User: What surface does this nanobody cover? Its target is a pyridoxamine 5'-phosphate oxidase N-terminal domain-containing protein from Microbacteriaceae.

Target: MLTDDARSFLSEYHLATLSTVGRSGRVHAVPVGFTYEDGVVRVIGSRGTQKFVNAARSGRASICSVDGGRWISFEGTARVSDDADAVAHAVDLYAARYRQPRVNPDRVVLEIAVERTLGSAALRA

Starting nanobody: QWQLVESGGGLVQAGGSLRLSCTASGFTISTFVMGWYRQTAGNEREWVAFIVKWGITSYADSVKGRFTISRDNAKNTVYLQMNSLKPEDTAVYYCAAFNYEGGKHLRYWGQGTPVTVSS

Modelled complex:
Amino acid sequence: MLTDDARSFLSEYHLATLSTVGRSGRVHAVPVGFTYEDGVVRVIGSRGTQKFVNAARSGRASICSVDGGRWISFEGTARVSDDADAVAHAVDLYAARYRQPRVNPDRVVLEIAVERTLGSAALRA
Amino acid sequence: QWQLVESGGGLVQAGGSLRLSCTASGFTISTFVMGWYRQTAGNEREWVAFIVKWGITSYADSVKGRFTISRDNAKNTVYLQMNSLKPEDTAVYYCAAFNYEGGKHLRYWGQGTPVTVSS
């Protein structure tokens, strides 16, 4: 269960580092926008990029968002979906947090079913 | 059967204010992200403001600092307070709601309420 401070942080304009594991065991880390809803982290982007290839293969992903001394990290089971309803919802959530994304016919969504949450003291339950 | 009904639109002088309301029936807004869009003749609807389930808000750059979205779940109503209005804000304003349940993306629209800002 998230604290009120965590809910506020997750609604503010903060990017995150998405970490995934490549075929060789190499860690891949890139900046992404993300949303959190009811235990699910979502990241939108173009199909076939390394972060989505990695996440689909390994079934795991971790995301960490930091603003000074405030931070929150989520990790869990990952899947990548091109389902039209799933992508449309992820786009709406992204728009509500950041901005309306450009039209992208190759868009997919990475969904992380959160299994573990870490964070700075104010953001922890 | 669901419905979103907007009200509060009208004619206002530039620099003035209006408060739009959008009341839902047939569903409760508590689990929905609520928002406002606007549309001018011959153009696509453009997003204006969103408010998520827990009350956190976001705004289009063109309205930041002038418009405020809020929600009252007990009254099943979302509001848009529009201050420092400009002629460029003239449009039909639409209330919107979206949610994701059972693998389906739900998106509902109101009928729209016209706003005219005269110079």

Model: It mainly covers a helix running from target D85 to Y98, which presents acidic side chains, small alanines, a histidine and a leucine. The nanobody's CDR3 lies along this helix, while CDR2 meets its far end and reaches target E37, D38, R7 and S11. Residues are numbered sequentially along each chain, with no antibody numbering scheme. All structures and effects on binding here are computed rather than measured.

User: What does I56A do as the first step?

Model: Predicted binding is improved. Binder I56 in CDR2 rests against target S11, whereas alanine only grazes it. Less contact does not itself explain a gain, though the branched side chain may fit awkwardly beside that small polar residue. The I56A variant becomes the parent sequence, the best design so far, on which the next mutation is built and judged.

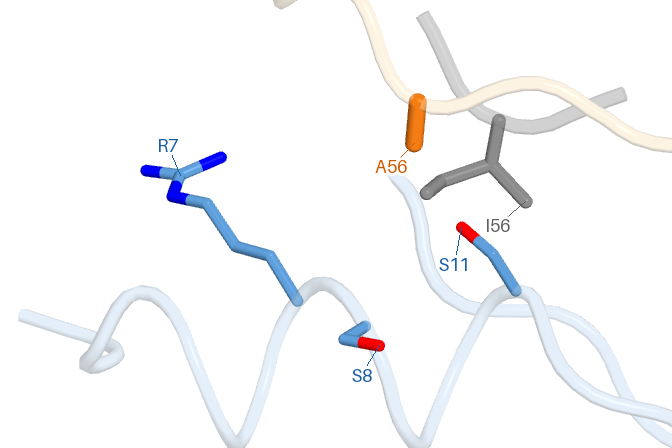
Binder mutation I56A is shown with the old side chain in gray, the new one in orange, and target R7, S8 and S11 in blue. Here and below, any dashes link polar atoms that lie close in one sampled model; the text goes by what most predictions agree on, which may be fewer bonds.

User: How does F50W fare?

Model: It comes out far behind in the prediction. Binder F50 in CDR2 lies against target A95 and A96, and with tryptophan the nanobody has no reliable placement. Alanines let a partner come close to the helix, so the larger ring plausibly lacks room. The parent sequence keeps F50.

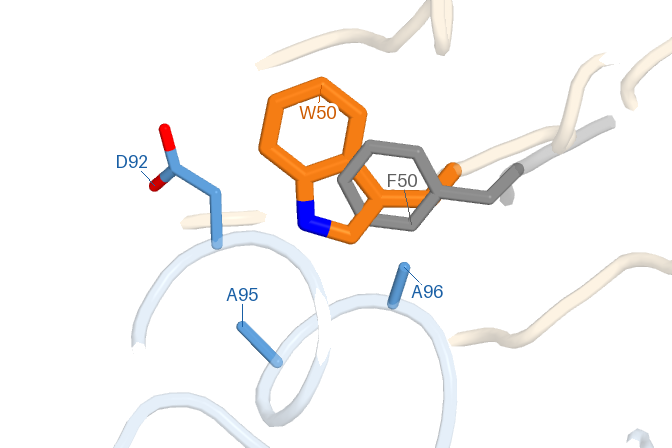
Binder mutation F50W appears beside target D92, A95 and A96.

User: And K53M?

Model: This mutation is expected to reduce affinity sharply. In the parent sequence, K53 of CDR2 forms a salt bridge with target D38. Methionine has a similar length but no charge, and the variant yields no dependable complex. I infer that this acidic patch favors a positive partner, and K53 stays.

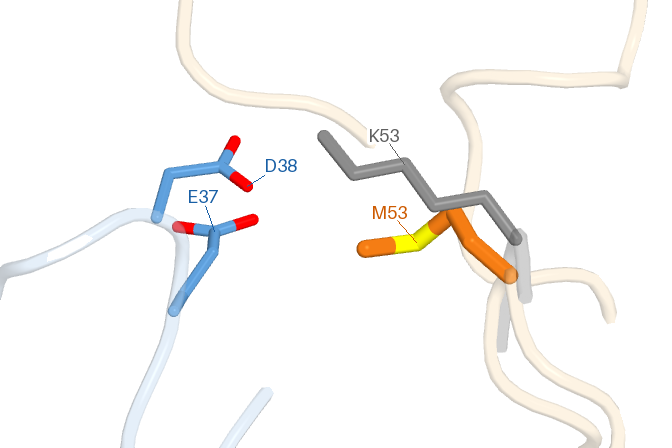
Binder mutation K53M is drawn with target E37 and D38.

User: What happens with H105G, in CDR3?

Model: There is a large predicted loss, so it is set aside. Binder H105 hydrogen-bonds through its backbone to target D85, fits against D85, A88 and H89, and also hydrogen-bonds to D92. Glycine removes the ring and makes the loop more flexible, and the binding mode becomes uncertain. This parent sequence seems to depend on the ring's contacts, the loop's shape or both.

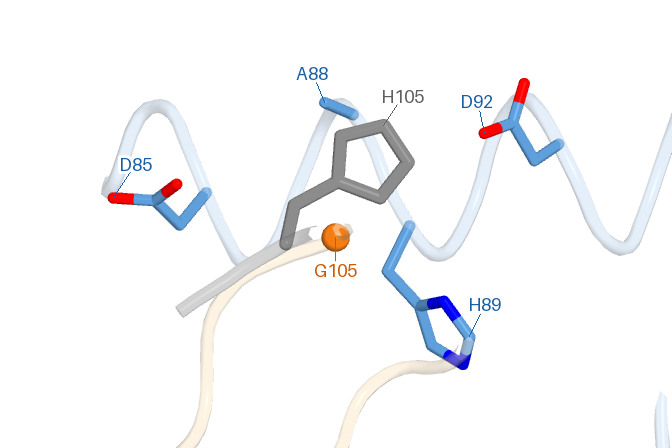
Binder mutation H105G is laid onto the parent's pose, with target D85, A88, H89 and D92.

User: What about Y100T?

Model: Predicted binding is greatly reduced. Binder Y100 in CDR3 spreads across target D85, A86 and H89 at the start of the helix. Threonine retains a hydroxyl but is probably too short to cover that surface, although no trustworthy structure emerges to confirm this. Tyrosine is retained.

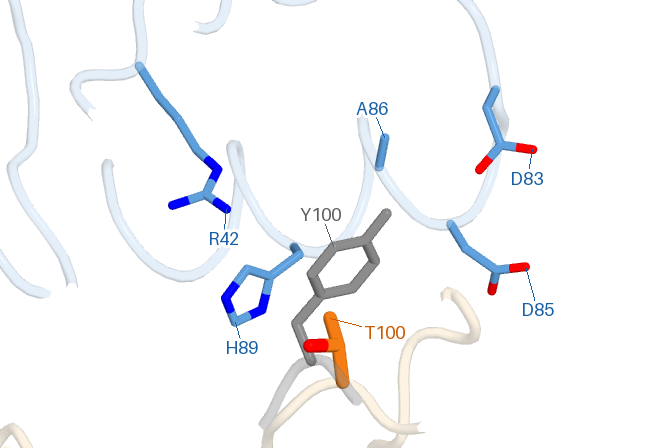
Binder mutation Y100T is shown among target R42, D83, D85, A86 and H89.

User: How does H105S compare with the parent sequence?

Model: It is predicted to be severely damaging and is not kept. Serine can form hydrogen bonds and is less flexible than glycine, yet the nanobody again finds no clear position. A short hydroxyl side chain probably cannot both reach target D92 and cover A88 and H89 as histidine does.

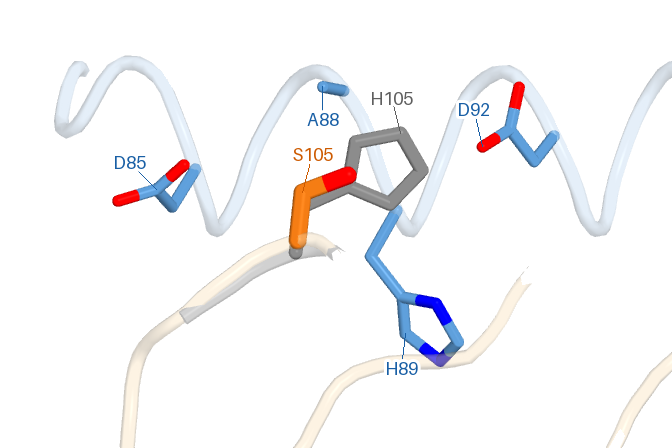
Target D85, A88, H89 and D92 accompany binder mutation H105S.

User: And H105N?

Model: That also falls far behind in the prediction, with no settled complex. Asparagine can mimic some of histidine's hydrogen bonding, but it lacks the aromatic face that meets target A88 and H89. Polarity alone appears insufficient in this parent sequence, which keeps H105.

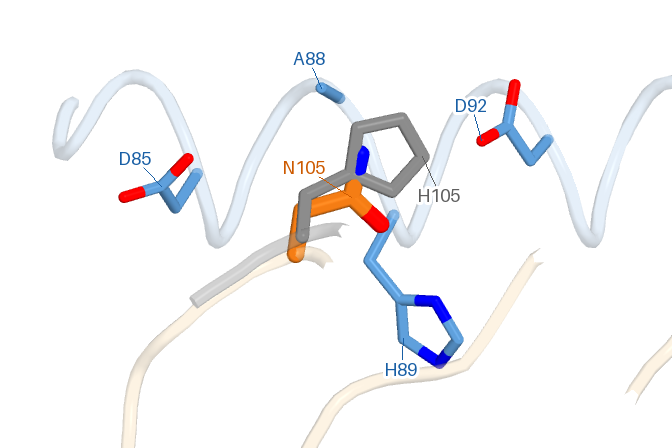
Binder mutation H105N is seen with target D85, A88, H89 and D92.

User: What does F50Y+W54Y+R107N give?

Model: A large predicted loss, and none of it is carried forward. In the parent sequence, F50 touches target A95 and A96, W54 in CDR2 leans on target R7, and R107 in CDR3 makes a salt bridge with target D92. The variant cannot be placed with confidence. Losing the charge or pushing a hydroxyl toward the alanines could hurt, but this step does not separate the mutations.

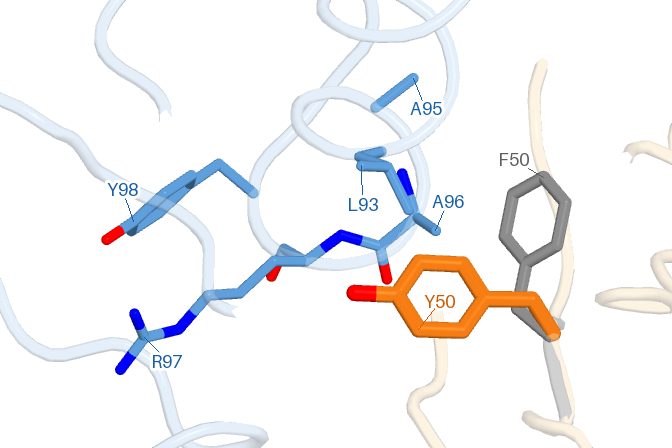
Binder mutation F50Y is overlaid on the parent's pose near target L93, A95, A96, R97 and Y98.

User: And W54R+F98N+H105S?

Model: Affinity is expected to drop steeply, so the parent sequence stands. Binder F98 in CDR3 sits against target H89, D92 and L93, and asparagine offers much less nonpolar surface. Arginine at binder position 54 could also repel target R7. The new contacts are unresolved, and since H105S is already predicted to be damaging alone, the other mutations cannot be judged individually.

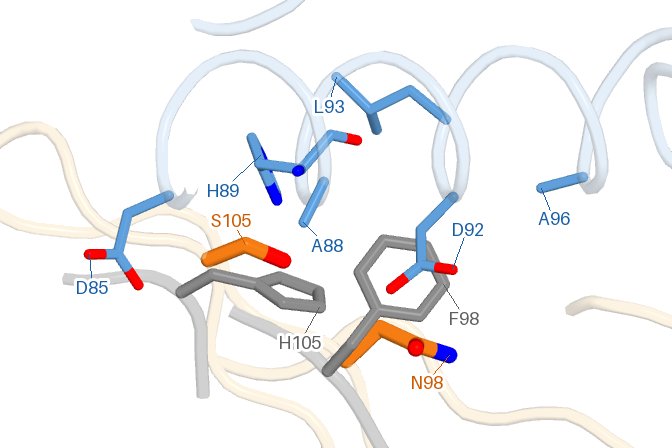
Binder mutations H105S and F98N are laid onto the parent's pose, with target D85, A88, H89, D92, L93 and A96.

User: What is the result for S58N?

Model: It comes out ahead in the prediction. Binder S58 in CDR2 hydrogen-bonds to the backbone of target A96, and asparagine reaches the backbone of both A96 and R97. Carbonyls at the end of a helix often lack partners within it, so the longer amide side chain plausibly suits this spot. S58N joins I56A in the parent sequence.

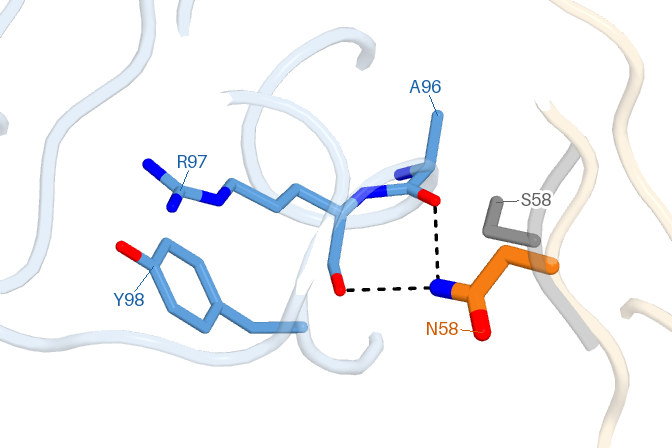
Binder mutation S58N is shown next to target A96, R97 and Y98.

User: How about V33I+F50V+F98M?

Model: Together they are expected to enhance affinity, and all three enter the parent sequence. Binder V33 in CDR1 only brushes target A96, while I33 settles against D92 and L93. Binder V50 keeps the contact with target A96 but gives up A95, and M98 touches target D92 without phenylalanine's contacts to H89 and L93.

Elsewhere, binder N58 now rests on target A96 and shifts its hydrogen bonds from the backbone of A96 and R97 to that of A95 and Y98. Binder W54 leaves target R7. Trading the aromatic rings for smaller side chains while enlarging position 33 may let the helix seat differently, but the credit belongs to the set.

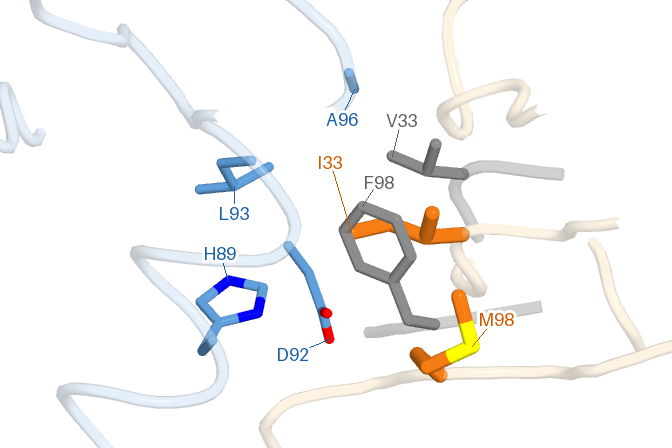
Binder mutations F98M and V33I appear with target H89, D92, L93 and A96.

User: What follows from I33V+N99G+Y100H?

Model: Predicted binding is strongly reduced, and the parent sequence is retained. Back at valine, binder position 33 loses target D92 and hardly reaches L93. Binder H100 still meets target H89 but no longer covers D85 and A86. In CDR3, N99 has no stable target contact, and glycine there just skims target H89. New hydrogen bonds, from binder W54 to target S11 and from binder N58 to the backbone of target R97, do not compensate. Thinner packing along the helix is a likely cause, though no single mutation is isolated.

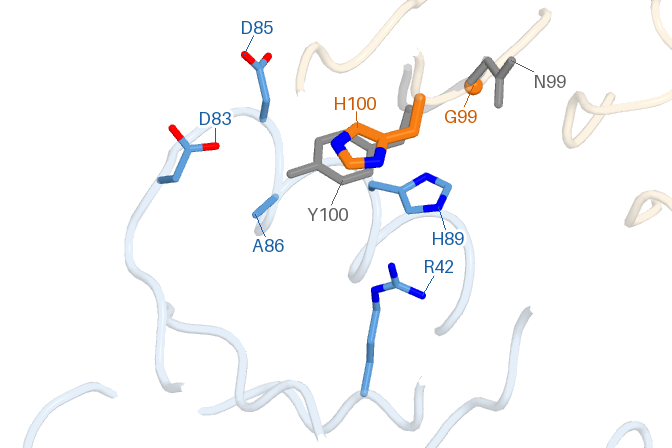
Binder mutations Y100H and N99G are drawn with target R42, D83, D85, A86 and H89.

User: What does K53R do?

Model: Predicted binding is essentially unchanged. Binder K53 pairs with target D38, and arginine forms salt bridges with both E37 and D38, without a clear benefit. Taken with K53M, this suggests that the positive charge matters more than which side chain carries it. The parent sequence keeps lysine.

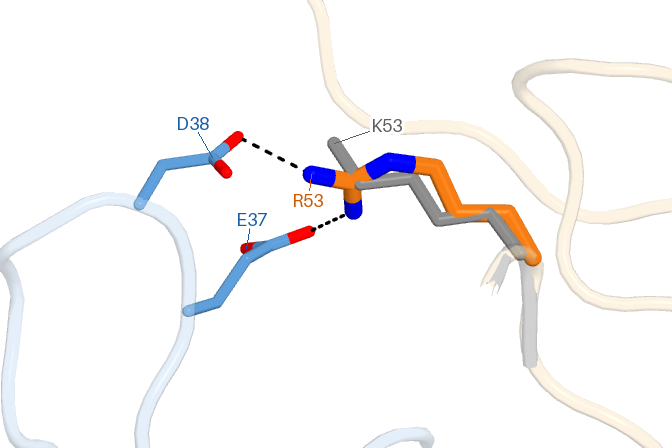
Binder mutation K53R appears beside target E37 and D38.

User: And N58G+N99D+K104I?

Model: This step lands far behind in the prediction and is dropped. Glycine removes the binder N58 side chain that engages the backbone of target A95 and Y98. In CDR3, N99 has no lasting contact and K104 only grazes target D85, but their replacements make the loop more negative near an acidic surface. Either effect could contribute, and the modelled complex is too uncertain to tell.

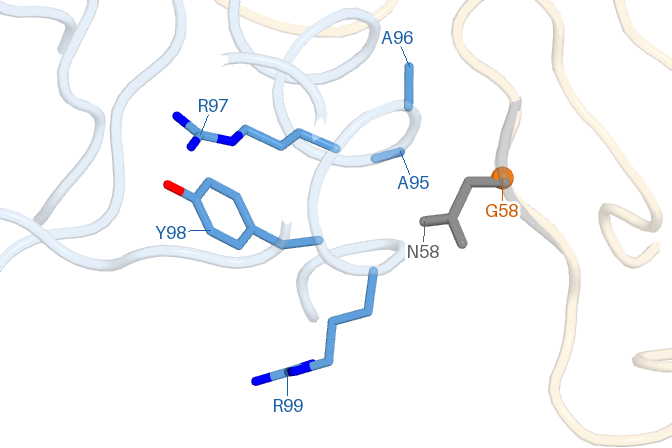
Binder mutation N58G is placed on the parent's pose, with target A95, A96, R97, Y98 and R99.

User: What does H105G do in the current parent sequence?

Model: Here it is predicted to be tolerated, coming out about level. Glycine keeps the backbone hydrogen bond to target D85 while losing histidine's packing and its bond to D92, and binder framework residue W47 gains contact with target A95. The same mutation brings a large predicted loss before S58N and V33I+F50V+F98M are present, so those changes may make the interface less dependent on the ring. With no predicted gain, H105 stays.

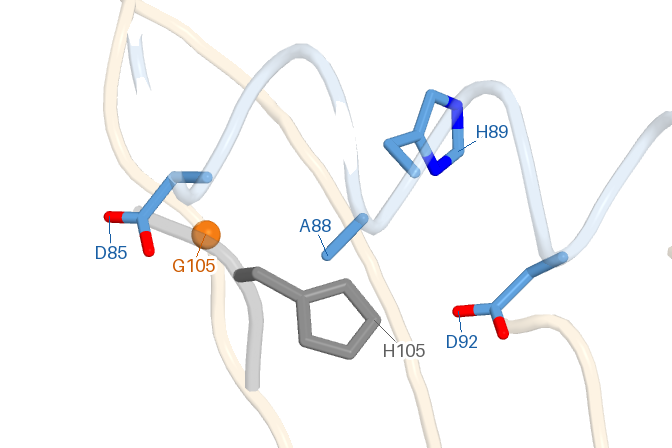
Binder mutation H105G is shown with target D85, A88, H89 and D92.

User: How does K53Y+N58V+K104N fare?

Model: It is predicted to be highly damaging and is not adopted. Tyrosine cannot replace the salt bridge from binder K53 to target D38, and valine's side chain cannot hydrogen-bond to the target backbone as N58 does. K104N also removes a positive charge near target D85. No convincing arrangement emerges, so each remains only a possible cause.

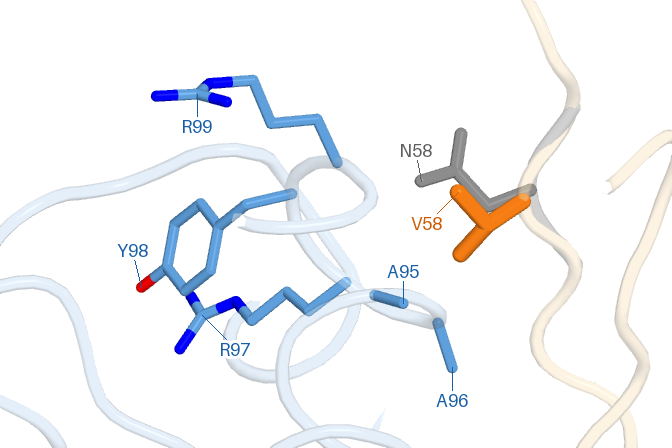
Binder mutation N58V is superimposed on the parent's pose beside target A95, A96, R97, Y98 and R99.

User: Which design is best overall?

Model: The one carrying V33I+F50V+I56A+S58N+F98M. It comes out far ahead of the start in the prediction, with a confidently modelled interface.

Final nanobody: QWQLVESGGGLVQAGGSLRLSCTASGFTISTFIMGWYRQTAGNEREWVAVIVKWGATNYADSVKGRFTISRDNAKNTVYLQMNSLKPEDTAVYYCAAMNYEGGKHLRYWGQGTPVTVSS

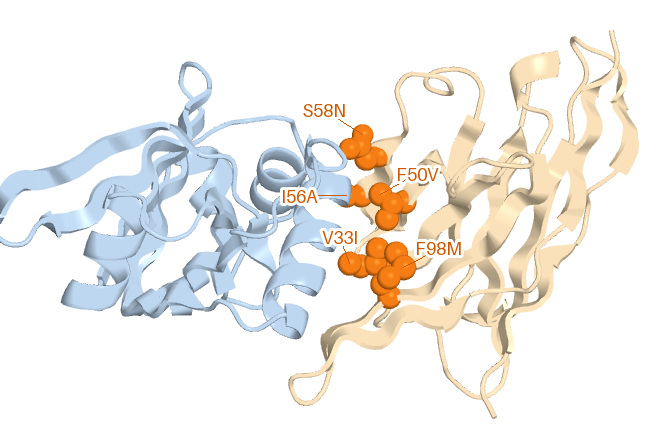
The whole final complex shows the target in pale blue and the binder in pale orange, with side chains that differ from the start as orange spheres.

User: What does this target want from a binder?

Model: The predictions favor moderately sized nonpolar side chains against target D92, L93 and A96, supplied as a set by binder I33, V50 and M98. They favor tyrosine at binder position 100 over the start of the helix, asparagine at 58 to bond with the backbone at its end, and a small residue at 56. Lysine or arginine at binder 53 suits target D38. Binder R107 pairs with target D92, though its contribution is never tested alone. Binder 105 supplies a backbone bond to target D85, and histidine is the safer choice there, since glycine is tolerated only in the later parent sequence.

The predictions argue against tryptophan at binder 50, a short side chain at 100, and combinations that strip away the amide at 58 or thin the packing along the helix. They also disfavor removing the positive charge that faces target D38.